# Reshaping a nanobody against a bacterial peptidase domain

The starting design is a 122-residue nanobody that sits against strands and loops of its target, a peptidase S24/S26A/S26B/S26C domain-containing protein from candidate-phyla bacteria. All structures and effects of sequence changes here are computed, not measured.

Target: MIIFFLRAVGDSMNIATIDGKVIDDGDFILVKKQSTANKGNRVVALIGDEATIKRYEPNGNSVVLEPESSNEANKPIILFDDFVIQGIVVNVIKKGGE

Starting design: QVQLQESGGGLVQPGGSLRLSCSASGSGFIIGSMGWYRQALGKQRELVANITASGRTNYIDSVKGRFTISRDNAKNMVYLQMNSLKPEDTAVYFCNAKIFPEVDPGGAEDYWGQGTQVTVSS

Computed backbone of the complex, before any changes:
């Protein structure tokens, strides 16, 4: 099992609760490296040369990557191909270490 | 931090083969596309081959059919198999990676190795 961390920026997942914590701007996410996901997992994905964190929602022949955000400007991404799951978010570390 | 390290360069006769390797070390990032660029003496650095995280490849015309790029995502490695080498392939070969230190929005940063010399001479 390989786990790595990434810094999260922006507010696209600021109401996503993992282990009692939300993902706010500047927090770190702990990611379990894997190439597949199940419905409802919060994933880190590459779409072309862009990296994102979203909730994974397969939908027939497509995948919807859903934001979990209080900011309605964050929109779902609908994908048919050409994305790569990097892993599943398993924990959040708040930027203050608290 | 991310460090890219090339290996596998050297001196080879025309028609020979070499395999270049590049490892990406460090943590706290995602690796997107990886590739090989080359710079001959007195010339600008040029793309040779690129491979996306999903495995899609792209090559410049002058190397198609002779060079093969591949990657091992589990090991953060990229390789360039160079066959049927010609004197015009002589250059310093640089590993490149698009690195994402953050997500959402995740902007890519280009990272480069120090280069490895490939010399094709009779």
């Amino acid at each position: 099992m390989i786990i790595f961390f990434l810094r999260a920026v922006g507010d696209s997942m600021n109401i996503a609760t993992i282990d009692g914590k939300v993902i706010d701007d500047g927090d770190f996410i702990l990611v379990k490296k894997q190439s597949t996901a199940n419905k409802g997992n919060r994933v880190v994905a590459l779409i072309g040369d862009e990296a994102t964190i979203k909730r994974y929602e397969p939908n027939g022949n497509s995948v919807v990557l859903e934001p979990e955000s209080s900011n309605e400007a964050n929109k779902p991404i609908i994908l048919f191909d050409d994305f790569v799951i990097q892993g599943i978010v398993v924990n959040v570390i708040k930027k203050g270490g608290e | 931090q991310v460090q890219l390290q090339e290996s596998g360069g050297g001196l080879v006769q025309p028609g020979g083969s070499l395999r270049l390797s590049c490892s990406a070390s460090g943590s706290g990032f995602i690796i997107g596309s990886m590739g090989w660029y080359r710079q001959a003496l007195g010339k600008q650095r040029e793309l040779v081959a690129n491979i996306t995280a999903s495995g899609r490849t792209n090559y410049i015309d002058s190397v198609k059919g002779r060079f093969t790029i591949s990657r091992d995502n589990a090991k953060n490695m990229v390789y360039l198999q160079m066959n049927s080498l010609k004197p015009e392939d002589t250059a310093v070969y640089f590993c490149n990676a698009k690195i994402f230190p953050e997500v959402d929005p995740g902007g890519a940063e280009d990272y480069w190795g120090q280069g490895t010399q490939v010399t094709v001479s009779s």

Numbering is sequential along each chain, not an antibody scheme. The binder's Ile30 (CDR1) rests on target Phe4, Leu6, Val44, Leu46 and Gln86, while its CDR3 runs alongside target Arg7 to Val9 and Ala51 to Lys54. Each candidate changes binder residues in the parent, the best design so far.

## Ser33 to Tyr, Asp104 to Ile, Pro105 to Ile

Ser33 hydrogen-bonds to target Asp49. In CDR3, Asp104 bonds to target Ser12, Thr52, Ile53 and Lys54, and Pro105 grazes Val9 and Ala51. What do greasier side chains do?

Prediction: They are expected to hurt greatly, leaving no reliable pose. Lost polar bonds may contribute.

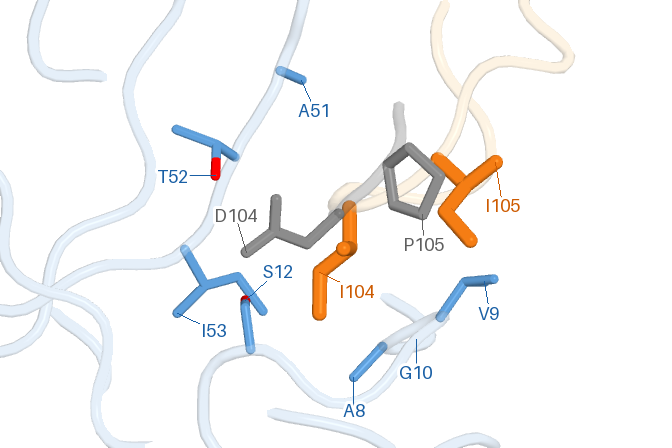
Asp104 to Ile and Pro105 to Ile near target Val9, Ser12 and Thr52, with old side chains gray, new ones orange and target residues blue. Dashes in these pictures mark polar contacts in a single prediction; the discussion ignores those that don't recur across predictions.

## Gly32 to Phe, Phe100 to Asp, Val103 to Leu

Gly32 skims target Leu46, Phe100 covers Leu46 and Asp49 to Ala51, and Val103 pairs its backbone with Arg7 and Val9. Can all three change?

Prediction: This candidate is predicted to bind far more weakly, with no dependable pose. Asp100 may clash electrostatically with target Asp49 and Glu50.

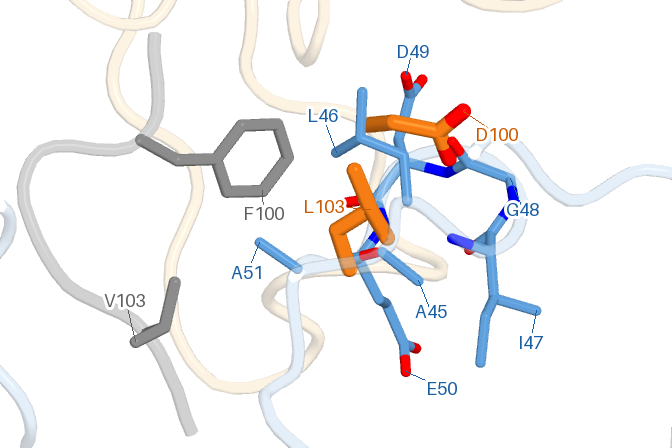
Val103 to Leu and Phe100 to Asp, overlaid on the parent's pose near target Leu46 to Ala51.

## Gly32 to Gln, Ser54 to Gly

Gly32 lightly meets target Leu46, and Ser54 (CDR2) brushes Asp82 and Val84. Do these marginal positions matter?

Prediction: The pair is computed to be strongly unfavorable, and no trustworthy pose emerges. Position 32 may lack room for a side chain.

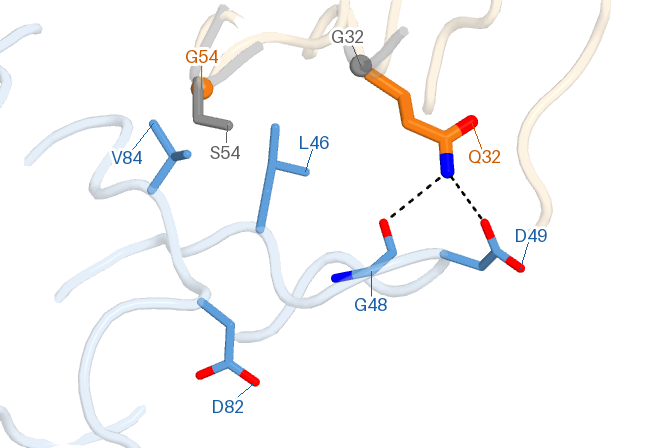
Gly32 to Gln and Ser54 to Gly near target Leu46, Asp49 and Asp82.

## Phe29 to Val

Phe29 (CDR1) only grazes target Phe4, Phe5 and Leu6. How does something smaller fare?

Prediction: Valine is expected to hurt. It makes no consistent contact, and framework Asn73 loses a hydrogen bond to target Lys33. The ring may support the loop's shape.

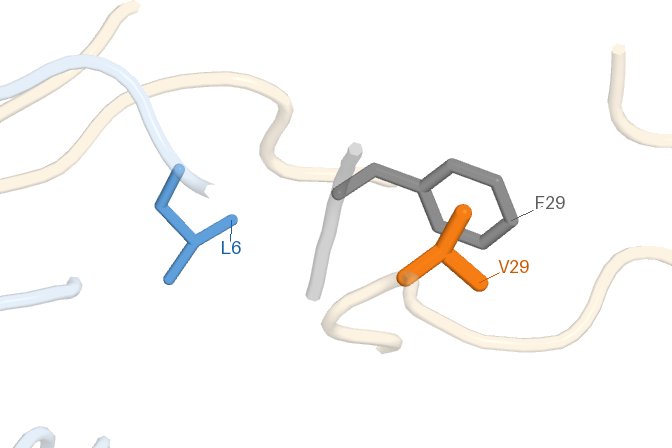
Phe29 to Val near target Leu6.

## Ala53 to Tyr

Ala53 (CDR2) rests on target Val84. What does a ring add?

Prediction: Tyrosine is predicted to weaken binding. It also reaches target Leu46 and Gln86, but binder Ser33 loses its bond to Asp49, perhaps displaced by the bulk.

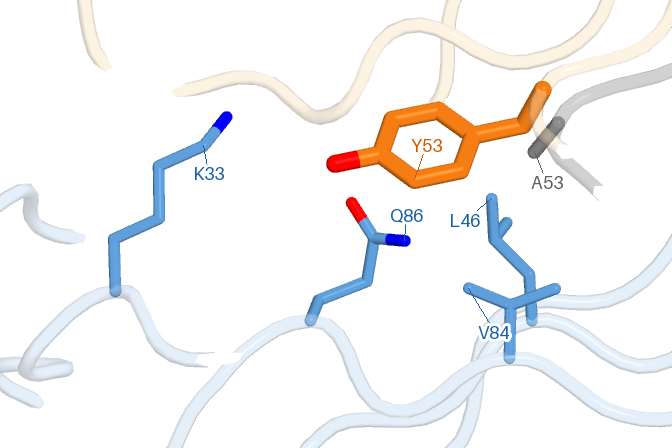
Ala53 to Tyr among target Leu46, Val84 and Gln86.

## Thr52 to Arg

The binder's Thr52 (CDR2) has no consistent target contact. What about a long, positive side chain?

Prediction: Arginine is expected to help, and this becomes the parent. It lies against target Gly48 and salt-bridges Asp82, while binder Lys98 gains bonds to Asp49. Positive charge seems to suit this acidic surface.

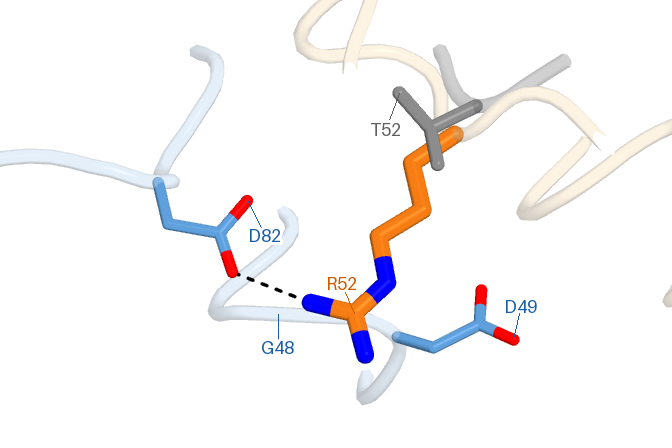
Thr52 to Arg near target Gly48, Asp49 and Asp82.

## Arg52 to Tyr, Ala53 to Ser

Arg52 engages target Gly48 and Asp82, and Ala53 touches Val84. Can hydroxyl-bearing residues substitute?

Prediction: The candidate is predicted to bind more weakly. Tyr52 meets target Gly48 and Asp49, and Ser53 retains Val84, but the salt bridges from binder positions 52 and 98 vanish, a likely cost.

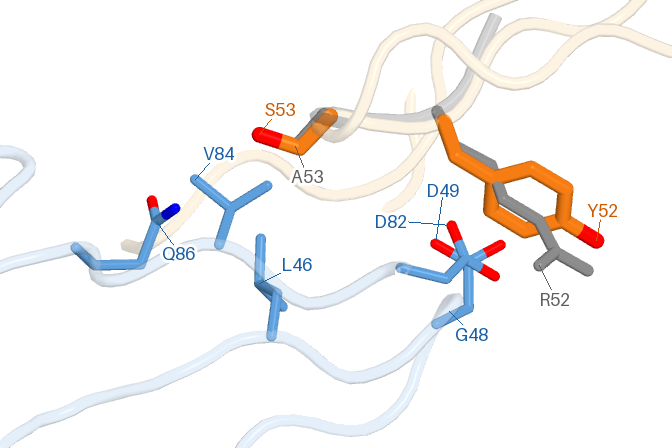
Arg52 to Tyr and Ala53 to Ser near target Gly48, Asp82 and Val84.

## Gly32 to Met, Pro101 to Ile, Val103 to Phe

Gly32 skims target Leu46 and Asp49, Pro101 skims Leu6 and Arg7, and Val103 nestles against Ala51 to Ile53. What does added bulk do?

Prediction: It is expected to hurt severely, with no credible pose. Crowding is plausible, though at which position is unclear.

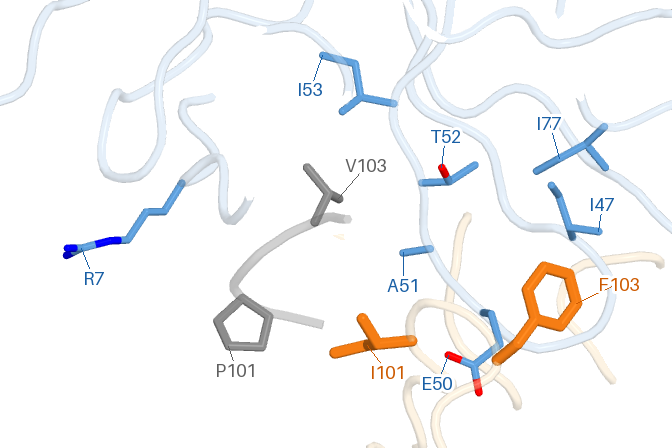
Val103 to Phe and Pro101 to Ile, overlaid on the parent's pose near target Arg7, Ala51 and Ile53.

## Val103 to Asp

Val103 bonds through its backbone to target Arg7 and Val9 and contacts Ala51 to Ile53. How does a charge fare here?

Prediction: Aspartate is computed to be highly unfavorable. The binder shifts, and Asp103 retains only a bond to target Arg7. This largely nonpolar site probably resists burying a charge.

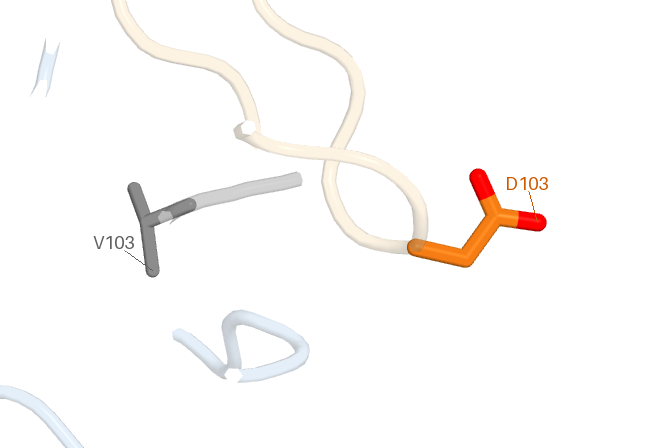
Val103 to Asp, with the parent overlaid on the new pose and no target residue close enough to draw.

## Ile99 to Ala, Glu102 to Gly

Ile99 has no lasting contact, while Glu102 lies against target Arg7 and Val9. What follows from trimming both?

Prediction: Trimming is predicted to weaken binding. Gly102 only grazes target Arg7, and although binder Pro101 gains a backbone bond there, Lys98 loses one to Asp49. Reduced packing or a looser loop could be responsible.

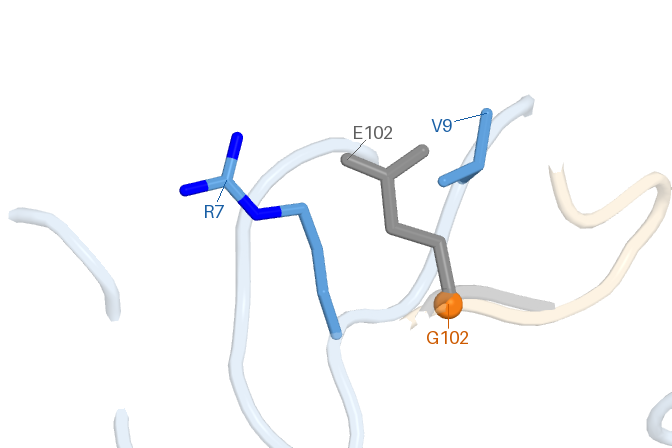
Glu102 to Gly beside target Arg7 and Val9.

## Ser33 to Arg, Pro101 to Arg

Ser33 hydrogen-bonds to target Asp49, and Pro101 brushes Leu6 and Arg7. What do two arginines bring?

Prediction: This candidate is predicted to bind more tightly and becomes the parent. Arg33 salt-bridges target Asp49, and Arg101, with the backbone NH that proline lacks, pairs with Arg7. Either or both may contribute.

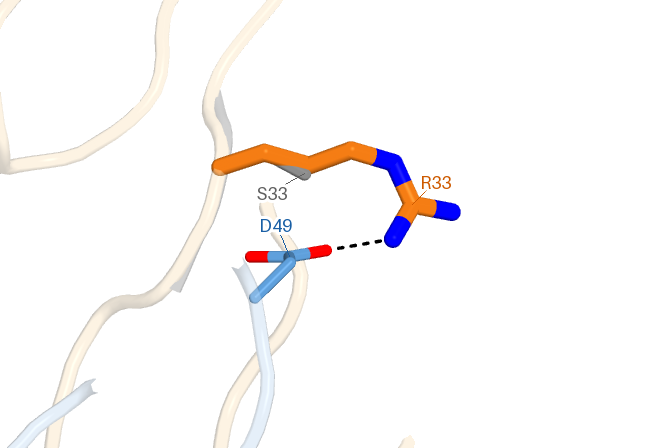
Ser33 to Arg beside target Asp49.

## Arg33 to Ser, Pro105 to Gly, Gly106 to Leu

Arg33 salt-bridges target Asp49, Pro105 rests on Val9, and Gly106 skims Ala51. How does this combination compare?

Prediction: It is computed to be about neutral, so the parent stays. Ser33 keeps hydrogen bonds without the salt bridge, while binder Val103 gains target Ala8 and Val44, and Asp104 pairs with Ala51's backbone. Gains and losses may cancel.

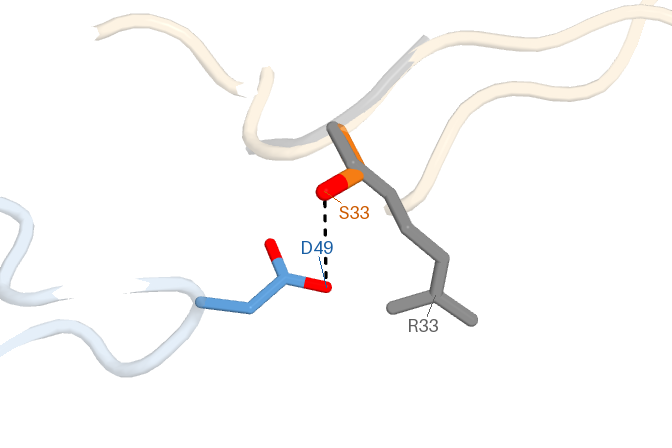
Arg33 to Ser beside target Asp49.

## Lys98 to Arg, Val103 to Asp

Lys98 salt-bridges target Asp49 and Glu50, and Val103 lies against Ala51 to Ile53. What happens when both change?

Prediction: The pair is expected to hurt greatly. Arg98 preserves both bridges, while Asp103 loses target Ala51. Its charge is the likelier cause, given the earlier single change.

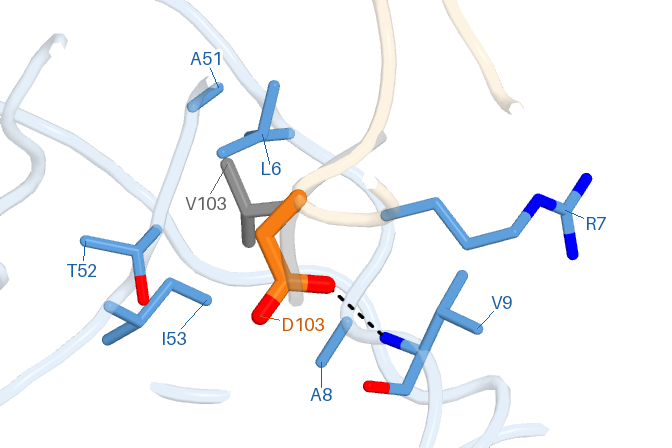
Val103 to Asp among target Arg7, Val9 and Ile53.

## Asp104 to Glu, Pro105 to Arg

Asp104 bonds to target Ser12, Thr52, Ile53 and Lys54, and Pro105 touches Val9. Do longer side chains matter?

Prediction: Predicted binding is essentially unchanged, and the parent stays. Glu104 still bonds to target Ser12, Thr52 and Lys54, suggesting either acid serves. Arg105 merely brushes Ala51.

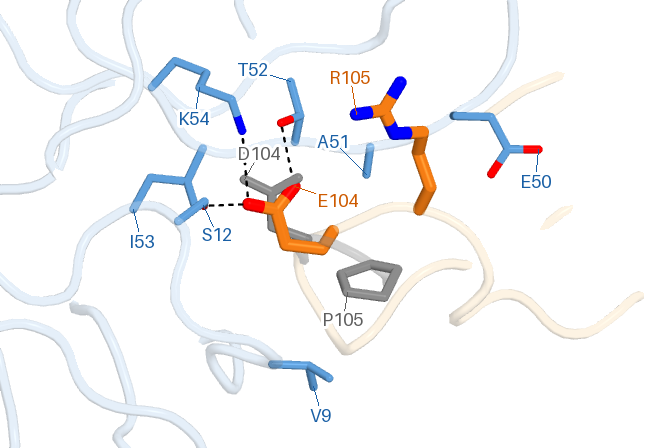
Asp104 to Glu and Pro105 to Arg near target Ser12, Thr52 and Lys54.

## Asp104 to Ile

Asp104 salt-bridges target Lys54 amid several hydrogen bonds. Can a hydrocarbon stand in?

Prediction: Isoleucine is computed to be unfavorable. It settles on target Val9, which apparently cannot repay the lost polar network, and binder Val103 loses its backbone bond to Val9.

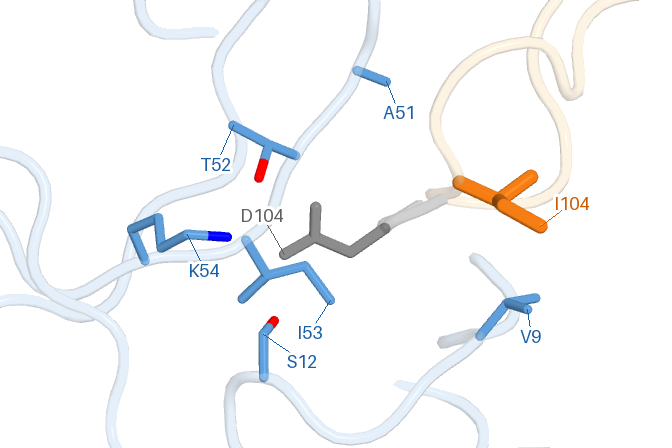
Asp104 to Ile near target Val9, Ser12 and Lys54.

## Ala53 to Ser, Ser54 to Asp, Phe100 to Tyr

Ala53 contacts target Val84, Ser54 now hydrogen-bonds to Asp82, and Phe100 covers Leu46, Glu50 and Ala51. What does more polarity do?

Prediction: It is predicted to weaken binding. Tyr100 adds a bond to target Asp49, but positions 53 and 54 loosen their hold. Asp54 may be repelled by target Asp82.

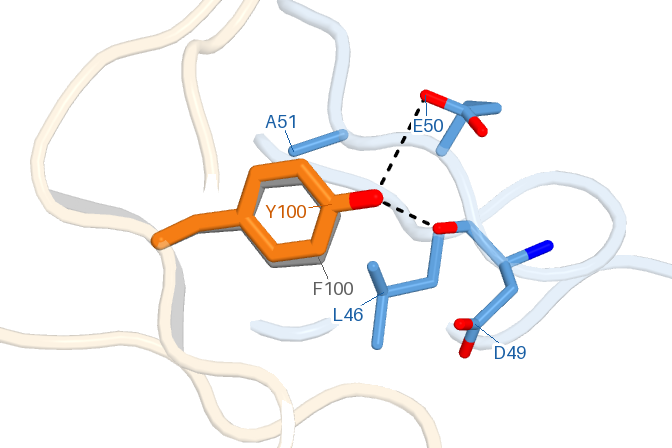
Phe100 to Tyr near target Leu46, Asp49, Glu50 and Ala51.

## Pro105 to Gly, Gly106 to Lys, Gly107 to Phe

Pro105 rests on target Val9, Gly106 skims Ala51, and Gly107 has no regular contact. What does rebuilding this stretch do?

Prediction: The changes are expected to help and are kept. Gly105 only grazes target Val9, and Lys106 and Phe107 make no consistent contact. Binder Val103 gains target Ala8 and Val44, and Asp104 pairs with Ala51, suggesting a reseated loop. The neutral Gly105 candidate shares those gains, so they do not fully explain the result.

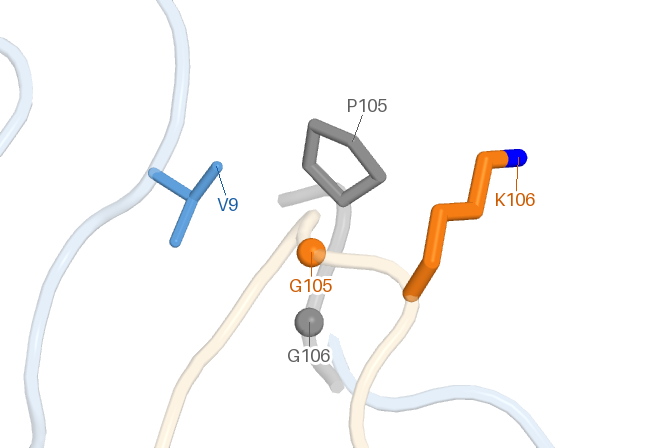
Pro105 to Gly and Gly106 to Lys near target Val9.

## What the target wants

The best design carries Arg33, Arg52, Arg101, Gly105, Lys106 and Phe107, and is predicted to bind far more tightly than the start, with a confidently modelled interface.

Final design: QVQLQESGGGLVQPGGSLRLSCSASGSGFIIGRMGWYRQALGKQRELVANIRASGRTNYIDSVKGRFTISRDNAKNMVYLQMNSLKPEDTAVYFCNAKIFREVDGKFAEDYWGQGTQVTVSS

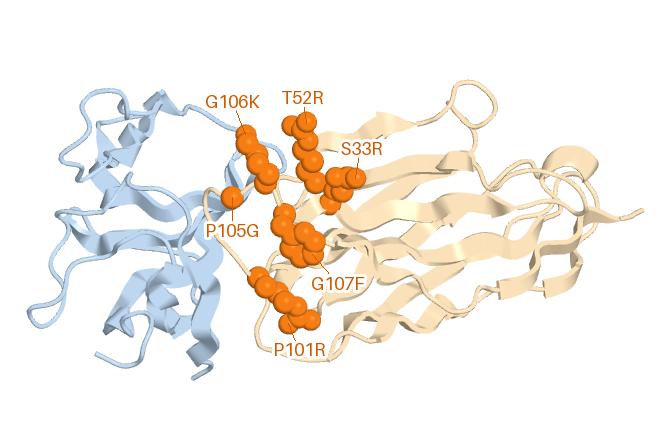
The final complex, target pale blue and binder pale orange, with side chains that differ from the start as orange spheres.

The predictions favor positive residues facing the target's acids: binder Arg33 and Lys98 at Asp49, and Arg52 and Arg56 at Asp82. They also favor a CDR3 whose backbone pairs with target Arg7, Val9 and Ala51, with compact, nonpolar Val103 and an acid at 104 facing Ser12, Thr52 and Lys54. Binder Ile30, Ala53 and Phe100 supply nonpolar packing around target Leu46 and Val84.

The predictions disfavor aspartate at 103, isoleucine at 104, tyrosine at 53 and valine at 29. Replacing Gly32, trimming Glu102 or placing acids at 54 or 100 also looks risky, though each appears only alongside other changes.